Client: What is the target?

Consultant: It is a PTS EIIA type-4 domain-containing protein from Sulfobacillus, possibly just one domain of it. The site is a largely acidic surface formed by a strand and the neighbouring helices and loops.

Client: The target sequence is: MTGILLVSHSKQLAEGLAQLLHGVAGEDLLIETVGGMKTLGVDATMVLEGVDDLTDLGCTTILIFGDLGSAFLAAETARDLMQGSVDIRVVDAPFVEGSLAACMVLSMGSSAEEAITAAEEAYQIRKR

The starting antibody Fv is: VH: DVQLQESGPGLVKPSQSLSLTCTVTGYGINGNRPLNWIRQFPGNELEWMGYIDYDDDTYYNPSLKSRISITRDTSKNQFFLQLNPVTTEDTATYYCARTAAHVSVFMYWGQGTLVTVSA VL: DIKMTQSPSLMSASPGEKVTMTCSASSSVKYVYWYQQKPRSSPKPWIYLTRNLMSGVPARFSGSGSGTSYSLTISSMEAEDAATYYCQQGSSDPPTFGAGTKLEIK

Backbone model:
Amino acid sequence: MTGILLVSHSKQLAEGLAQLLHGVAGEDLLIETVGGMKTLGVDATMVLEGVDDLTDLGCTTILIFGDLGSAFLAAETARDLMQGSVDIRVVDAPFVEGSLAACMVLSMGSSAEEAITAAEEAYQIRKR
Amino acid sequence: DVQLQESGPGLVKPSQSLSLTCTVTGYGINGNRPLNWIRQFPGNELEWMGYIDYDDDTYYNPSLKSRISITRDTSKNQFFLQLNPVTTEDTATYYCARTAAHVSVFMYWGQGTLVTVSA
Amino acid sequence: DIKMTQSPSLMSASPGEKVTMTCSASSSVKYVYWYQQKPRSSPKPWIYLTRNLMSGVPARFSGSGSGTSYSLTISSMEAEDAATYYCQQGSSDPPTFGAGTKLEIK
């Protein structure tokens, strides 16, 4: 089962994206969020907390999306600390467009690899 | 791994205050997961009591609103239940519990502590 | 408050039997959560969002339902499945639990 982890410097930004993804791609999608609460920031410990929750919910593959480059660094650090015990994919995609593309693909029952590909291709799609 | 542990007096007299502590390890309680108290009566009925959120906002079961207080100390990674005044009807096993951010299942429970309210 | 009514309150099953227990809500809810509790233990999350198994839950368990009617099914009873099962709604505040179904092994 594939889970989505939204990693942001701001809890509120990650929560808003989670609401959008559930509203468009389905409420059954397993989405968790991590982000700074009263102060901005995110670190690998926060990412590990989100990974642990998704793992306990039965996810075997976790796709991680980040809002900024330092969110990607925190996610990569958390992945490395897990030492391959969980299939963690830090997806190089736009935070909103990439995670939406992945969730749409997953909601159709497609594979995590297909969801990653769809998310990565979002960099190539213009709004105009 | 996330672990929760309840502590406090096992015996309280009617009309007094019940105070319990939940000590959390493996999760920093300043995070975005709600921290809950749930109790189980001698007849096995479960009742959600309330939670505290990351910004110290609290949400209580209306049945307990005038008697319940939930607080936390992030420096000790602990959160607290206070129920005042108590009656014998408050005799129960008390659990602390945490959910995920976007899935409202109570994922982690403490072992529970029995509190008897008796003269 | 949404009242959750579980039926039956007590049931028995032999090893290998199919077990189905029900949970009814007094008003429509979006999802139901299930917990397993054994004596002298805290409730364990078992099924979330009506049909999803928590990690480590055997595949013989399933959840189903919508609206006001939900069920937990064990396709083939095992001795270790003997426990009390609670359903819970979280769609309306406060969250509320059913009174439980105690499942015994024959």
């Amino acid at each position: 089962m594939t889970g989505i982890l939204l990693v942001s410097h701001s809890k509120q930004l990650a929560e808003g994206l989670a609401q959008l993804l559930h509203g468009v791609a389905g409420e059954d999608l397993l989405i968790e969020t991590v982000g700074g609460m009263k102060t901005l920031g995110v670190d690998a410990t926060m990412v590990l907390e989100g990974v642990d929750d998704l793992t306990d919910l039965g996810c075997t593959t976790i796709l991680i999306f980040g809002d900024l480059g330092s969110a990607f660094l925190a996610a990569e650090t958390a992945r490395d600390l897990m030492q391959g015990s969980v299939d963690i994919r830090v997806v190089d995609a736009p935070f909103v467009e990439g995670s939406l593309a992945a969730c749409m693909v997953l909601s159709m029952g497609s594979s995590a690899e297909e969801a990653i590909t769809a998310a990565e291709e979002a960099y190539q799609i213009r709004k105009r | 791994d996330v672990q929760l542990q309840e502590s406090g007096p096992g015996l309280v007299k009617p009309s007094q205050s019940l105070s319990l502590t939940c000590t959390v390890t493996g999760y920093g309680i300043n995070g975005n997961r709600p921290l809950n108290w749930i109790r189980q009566f001698p007849g096995n009925e479960l009742e959600w009591m309330g939670y505290i959120d990351y910004d110290d906002d609290t949400y209580y079961n209306p049945s307990l609103k005038s008697r319940i207080s939930i607080t936390r100390d992030t420096s000790k990674n602990q959160f607290f239940l206070q129920l005042n005044p108590v009656t014998t009807e408050d005799t129960a096993t008390y659990y602390c519990a945490r959910t995920a951010a976007h899935v409202s299942v109570f994922m982690y429970w403490g072992q529970g502590t029995l509190v008897t309210v008796s003269a | 408050d949404i009242k959750m009514t579980q039926s039956p309150s007590l049931m028995s099953a032999s090893p290998g039997e199919k077990v189905t227990m029900t949970c009814s809500a007094s008003s429509s809810v979006k999802y139901v959560y299930w917990y397993q509790q054994k004596p002298r233990s805290s409730p364990k999350p078992w099924i979330y969002l009506t049909r999803n198994l928590m990690s480590g839950v055997p595949a013989r368990f399933s959840g189903s339902g919508s609206g006001t009617s939900y069920s937990l099914t064990i396709s083939s009873m095992e001795a270790e499945d003997a426990a009390t099962y609670y359903c819970q709604q979280g769609s309306s505040d406060p969250p509320t639990f059913g009174a439980g179904t105690k499942l015994e092994i024959k």

How should I read your answers?

Consultant: Structures and binding changes alike are computed by a model, not measured. Numbering is sequential along each chain. Antibody residues carry VH or VL, and unlabelled residues are the target's.

Client: What does VH R33K/D55N/V103G/Y108F do?

Consultant: Predicted binding is much weaker, with no reliable pose. In the starting design, VH R33 forms salt bridges with E32 and D53, VH Y108 hydrogen-bonds to D53 and D56, VH V103 touches L57 and VH D55 grazes K38. Losing the tyrosine hydroxyl and arginine's broad bonding group may hurt, but the changes can't be separated.

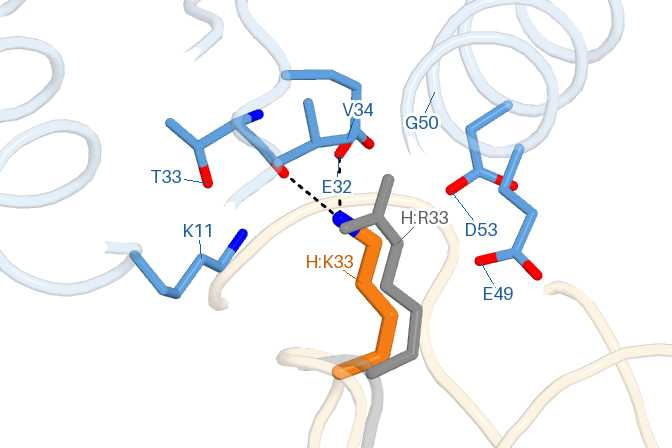
VH R33K near E32, T33 and D53, with the old side chain gray, the new one orange and target residues blue. Here and below, any dashes link polar atoms that lie close in one sampled model; the text follows the consensus of the predictions, so the two can differ.

Client: And VH Y54S/H102T?

Consultant: That is expected to enhance affinity, and it becomes the working design. In CDR-H2, VH S54 hydrogen-bonds to K11, where tyrosine rested against K11 and M37. In CDR-H3, VH T102 gives up histidine's contacts with E15, A18 and H22 and lies against E32, keeping the backbone hydrogen bond. Smaller residues may let the loops sit closer, though either change could be responsible.

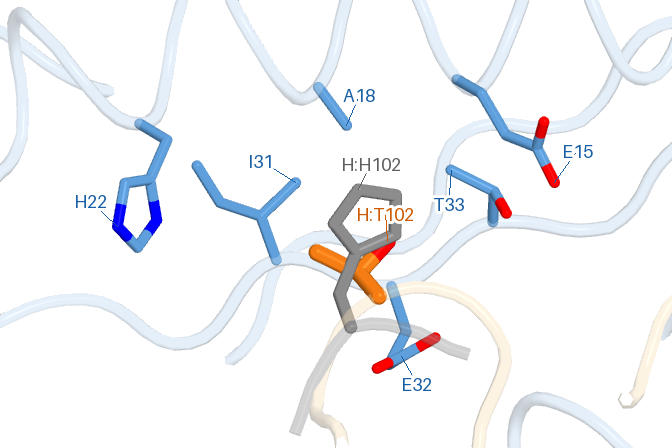
VH H102T with E15, H22 and E32.

Client: What if we add VH A100T?

Consultant: It is expected to reduce affinity. Alanine simply touches E32, while threonine hydrogen-bonds to it and reaches D53. However, VH V103 loses its backbone bond to E32, which may offset the gain.

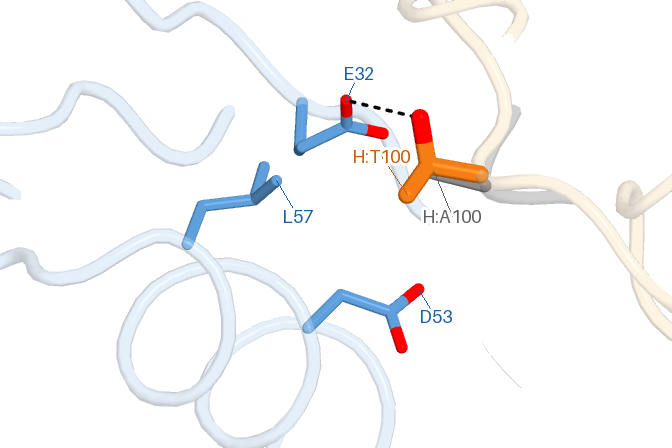
VH A100T with E32, D53 and L57.

Client: How about VL M54V?

Consultant: This candidate is expected to be a stronger binder, so we carry it forward. The CDR-L2 methionine lies against L57, whereas valine only brushes D56. VH R33 trades its D53 salt bridge for one with E15, and VH A100 moves from E32 to D53. The benefit may be indirect, through a resettled interface.

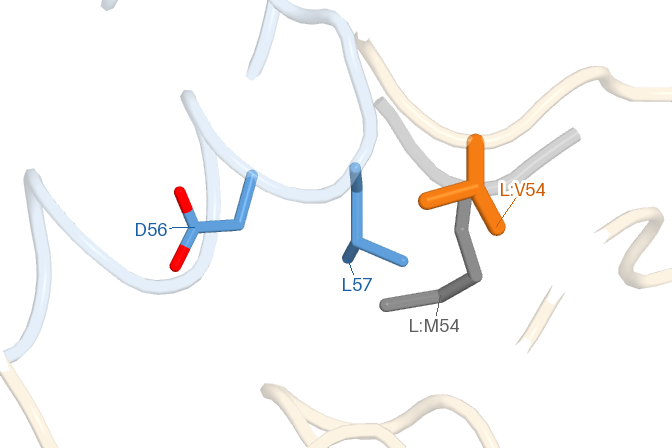
VL M54V beside D56 and L57.

Client: What about VH Y27T/R98E with VL Y48R/L53E?

Consultant: It is far less likely to bind, by the model, which finds no dependable pose. VH R98E turns the salt-bridge partner of D53 into a like charge. VL Y48R puts a charge where a ring covers L30 and L57, VL L53E adds another near L57, and VH Y27T removes the ring touching E49. Any of these could contribute.

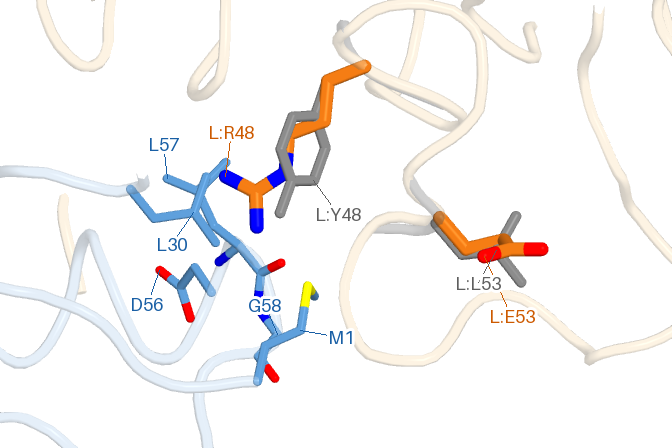
VL Y48R/L53E laid onto the earlier pose, near L30 and L57.

Client: Does a small change like VH A101S matter?

Consultant: Predicted binding is much weaker. Alanine nestles against E32, and its backbone bonds to both E32 and D53. Serine retains only the E32 bond, suggesting that this spot has little room even for a hydroxyl.

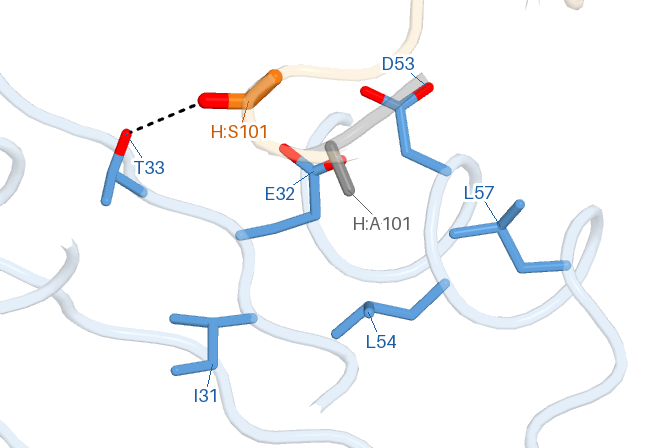
VH A101S with E32, T33 and D53.

Client: And paired, as VH A101S/M107L?

Consultant: The pair is also expected to reduce affinity sharply. Serine now hydrogen-bonds to E32 and T33, but the backbone bond to D53 is still missing. VH L107 touches D53 and D56, where methionine touched L57. The extra bonds evidently don't compensate.

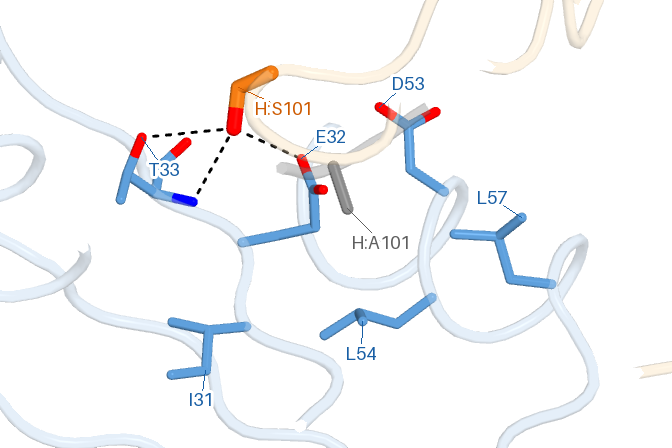
VH A101S in the paired candidate, with E32, T33 and D53.

Client: What happens with VH T102A and VL L49Y?

Consultant: The result is expected to be a much weaker binder. In the working design, VH T102 hydrogen-bonds to H22 and the I31 backbone. Alanine touches I31 and E32 but loses those bonds, keeping a backbone link to E32 instead. VL Y49 adds L30 to leucine's D28 contact. I suspect the missing hydroxyl, though it isn't isolated.

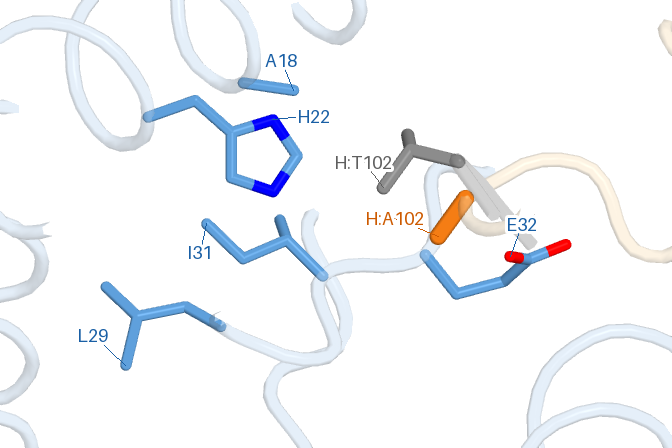
VH T102A with H22, I31 and E32.

Client: And VH T102G with VL Y48V?

Consultant: By the model, that is much less likely to bind. Glycine leaves only a backbone bond to E32. VL V48 still touches L57, but loses tyrosine's L30 contact and its hydrogen bond to the L57 backbone. Both changes plausibly strip away useful contact.

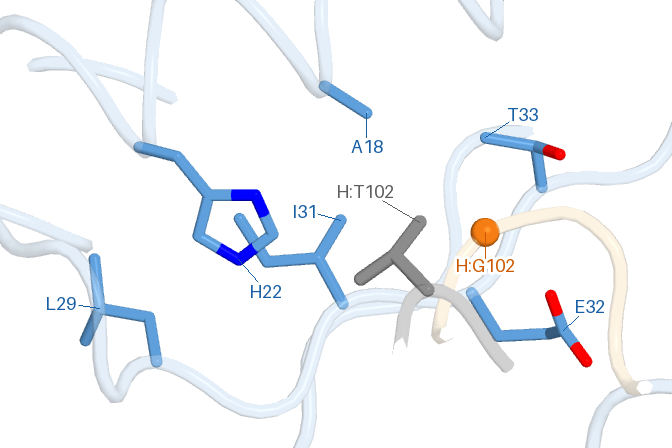
VH T102G with H22, I31 and E32.

Client: What about longer side chains, VH A100M/A101K?

Consultant: They are expected to reduce affinity greatly. VH M100 touches D53 and L57, just as alanine does. VH K101 gains a salt bridge with E15 but loses the backbone bond to D53, which again suggests crowding at that position.

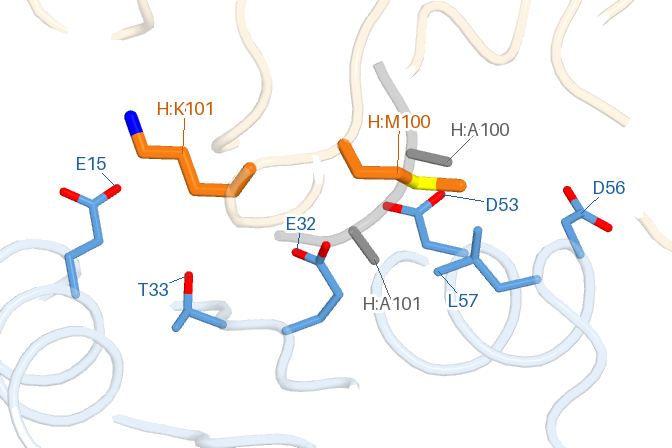
VH A100M/A101K, with the old binder laid onto the new pose, near E15, E32 and D53.

Client: And hydrophobic VH A101L?

Consultant: Predicted binding is far weaker here too. Leucine hardly reaches E32 and loses both of alanine's backbone bonds. With serine and lysine also faring badly, size looks more important than polarity.

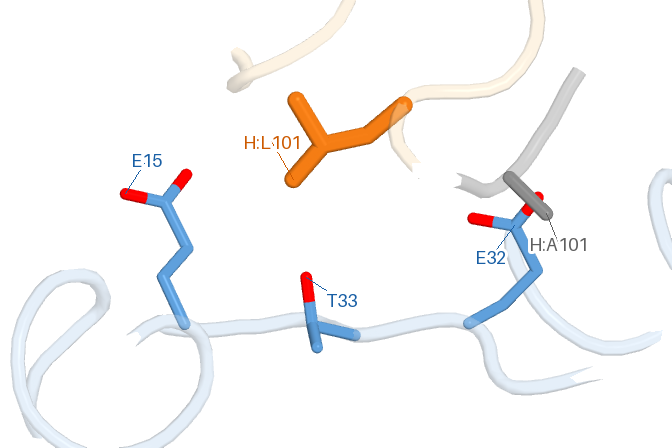
VH A101L, with the old binder laid onto the new pose, near E15, E32 and T33.

Client: How does VH T102K fare?

Consultant: It is expected to be a far weaker binder. Lysine forms a salt bridge with E15 and keeps the backbone pairing with I31, but threonine's side-chain hydrogen bonds disappear, as does the VH A101 bond to D53. A compact hydroxyl seems to suit this strand edge better than a long cation.

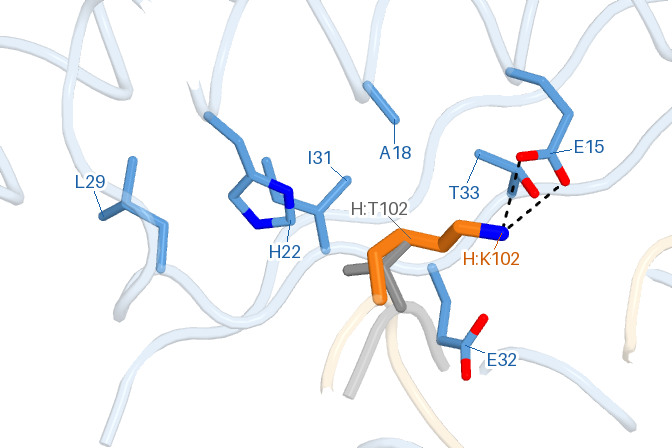
VH T102K with E15, H22 and I31.

Client: What of VH R98F/T102A/V103I with VL L49D?

Consultant: The model makes it much less likely to bind and cannot place it with confidence. It removes the VH R98 salt bridge with D53 and the VH T102 hydroxyl, and puts an acid beside D28. VH V103 only skims L30 and L57 beforehand, so the effect of isoleucine is unclear.

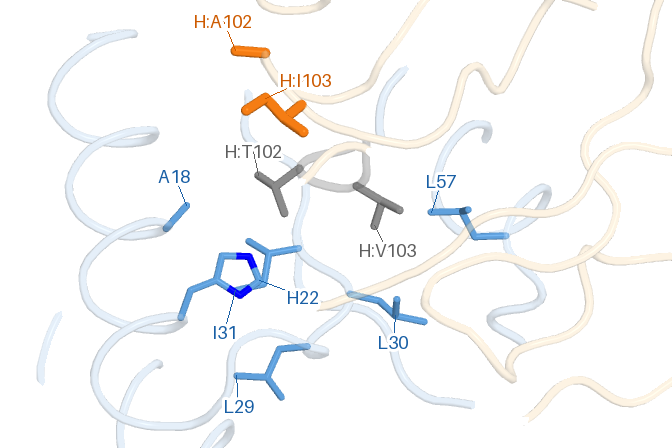
VH T102A/V103I laid onto the earlier pose, near H22, L30 and I31.

Client: And VH G26H with VL L49M?

Consultant: Predicted binding is about the same, so the working design stays. VH H26 grazes E49 as glycine does, and VL M49 keeps leucine's contact with D28. Both positions seem to tolerate these swaps.

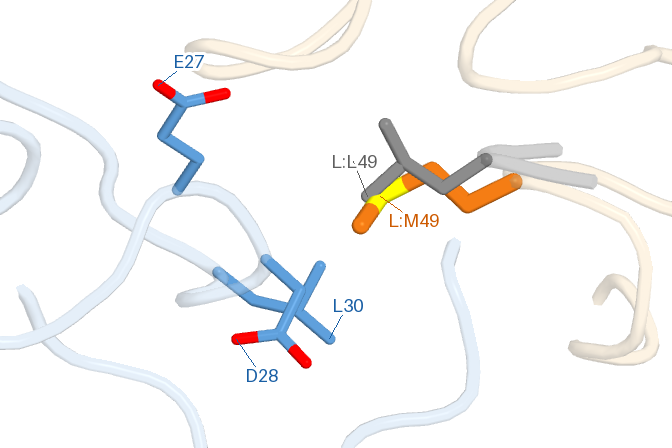
VL L49M with E27, D28 and L30.

Client: What about VH V103Y with VL S55Y?

Consultant: That is expected to reduce affinity. VH Y103 reaches much further than valine, touching H22, L30 and L57 and bonding to the backbone from L29 to I31. VL Y55 keeps serine's D56 contacts. VH A100 loses L57 and VH A101 loses its D53 bond, so the bulk may displace the loop.

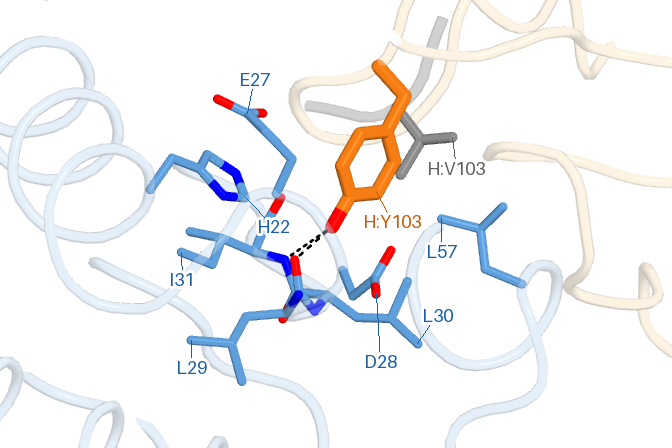
VH V103Y with H22, L30, I31 and L57.

Client: And VH G31S/A100T/M107L with VL N52K?

Consultant: Predicted binding is stronger, making this the working design. VL K52 meets D28 and bonds to its backbone, where asparagine had no steady contact. VH S31 newly brushes M37 and E49. VH T100 gives up L57 but bonds to E32, and VH L107 adds D56 to its L57 contact. VH A100T was unfavorable alone in an earlier design, so context seems to matter, and no single change can take the credit.

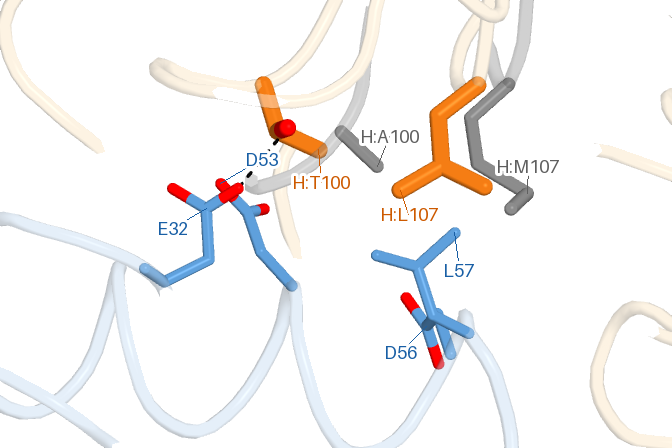
VH A100T/M107L with E32, D53, D56 and L57.

Client: What does VH N30Q/S54T/T100R/T102S do?

Consultant: It is expected to reduce affinity severely, and no trustworthy pose emerges. The changes alter the VH N30 contact with M37, the VH S54 bond to K11 and both threonines' bonds to E32. Arginine may be too bulky beside the strand despite the acids nearby, but that is an inference.

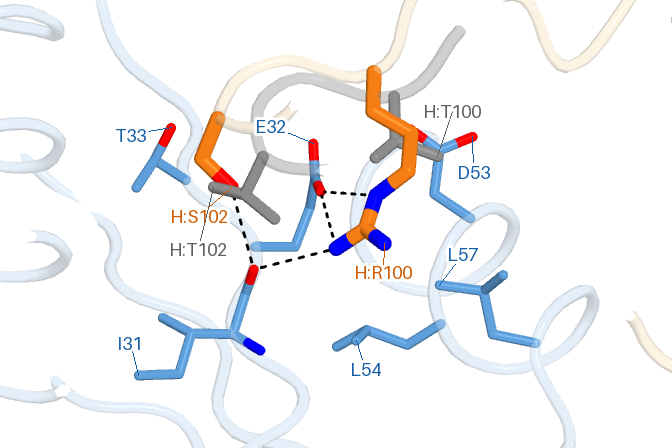
VH T100R/T102S with I31, E32 and D53.

Client: Which design comes out best?

Consultant: The one carrying VH G31S/Y54S/A100T/H102T/M107L and VL N52K/M54V. It is expected to be a much stronger binder than the start, with a confidently predicted interface.

Its sequence is: VH: DVQLQESGPGLVKPSQSLSLTCTVTGYGINSNRPLNWIRQFPGNELEWMGYIDSDDDTYYNPSLKSRISITRDTSKNQFFLQLNPVTTEDTATYYCARTTATVSVFLYWGQGTLVTVSA VL: DIKMTQSPSLMSASPGEKVTMTCSASSSVKYVYWYQQKPRSSPKPWIYLTRKLVSGVPARFSGSGSGTSYSLTISSMEAEDAATYYCQQGSSDPPTFGAGTKLEIK

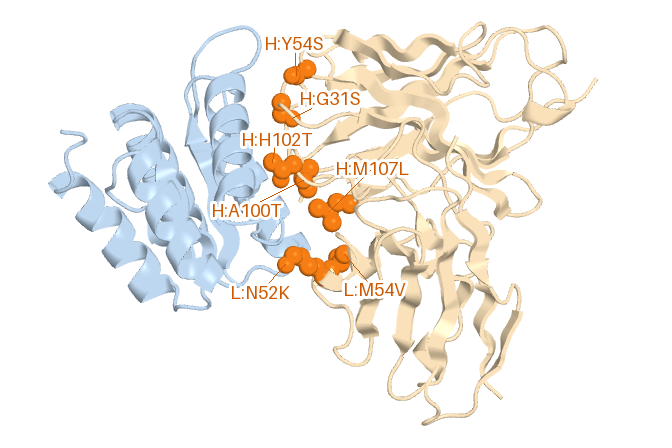
The final complex, with the target pale blue, the binder pale orange and the changed side chains as orange spheres.

Client: So what does this target want?

Consultant: The predictions favor a compact CDR-H3 against I31 and E32, with alanine at VH 101, threonine at VH 102 and a small residue at VH 100. Around it, VH R33 and VH R98 pair with the acids E32, E49 and D53, while VH Y108 bonds to D53 and D56. VL Y48 covers L30 and L57, with VH L107 alongside. At the edges, VH S54, VH D55 and VH D56 meet K11 and K38, and VL K30 and VL K52 meet E27 and D28.

The predictions argue against enlarging VH 101 or replacing VH T102. Less firmly, since those changes come in groups, they disfavor removing the arginines or interface tyrosines at VH 108 and VL 48, or placing acids opposite D28 and D53. A new salt bridge or hydrogen bond seems a poor trade if it disturbs the fit of CDR-H3.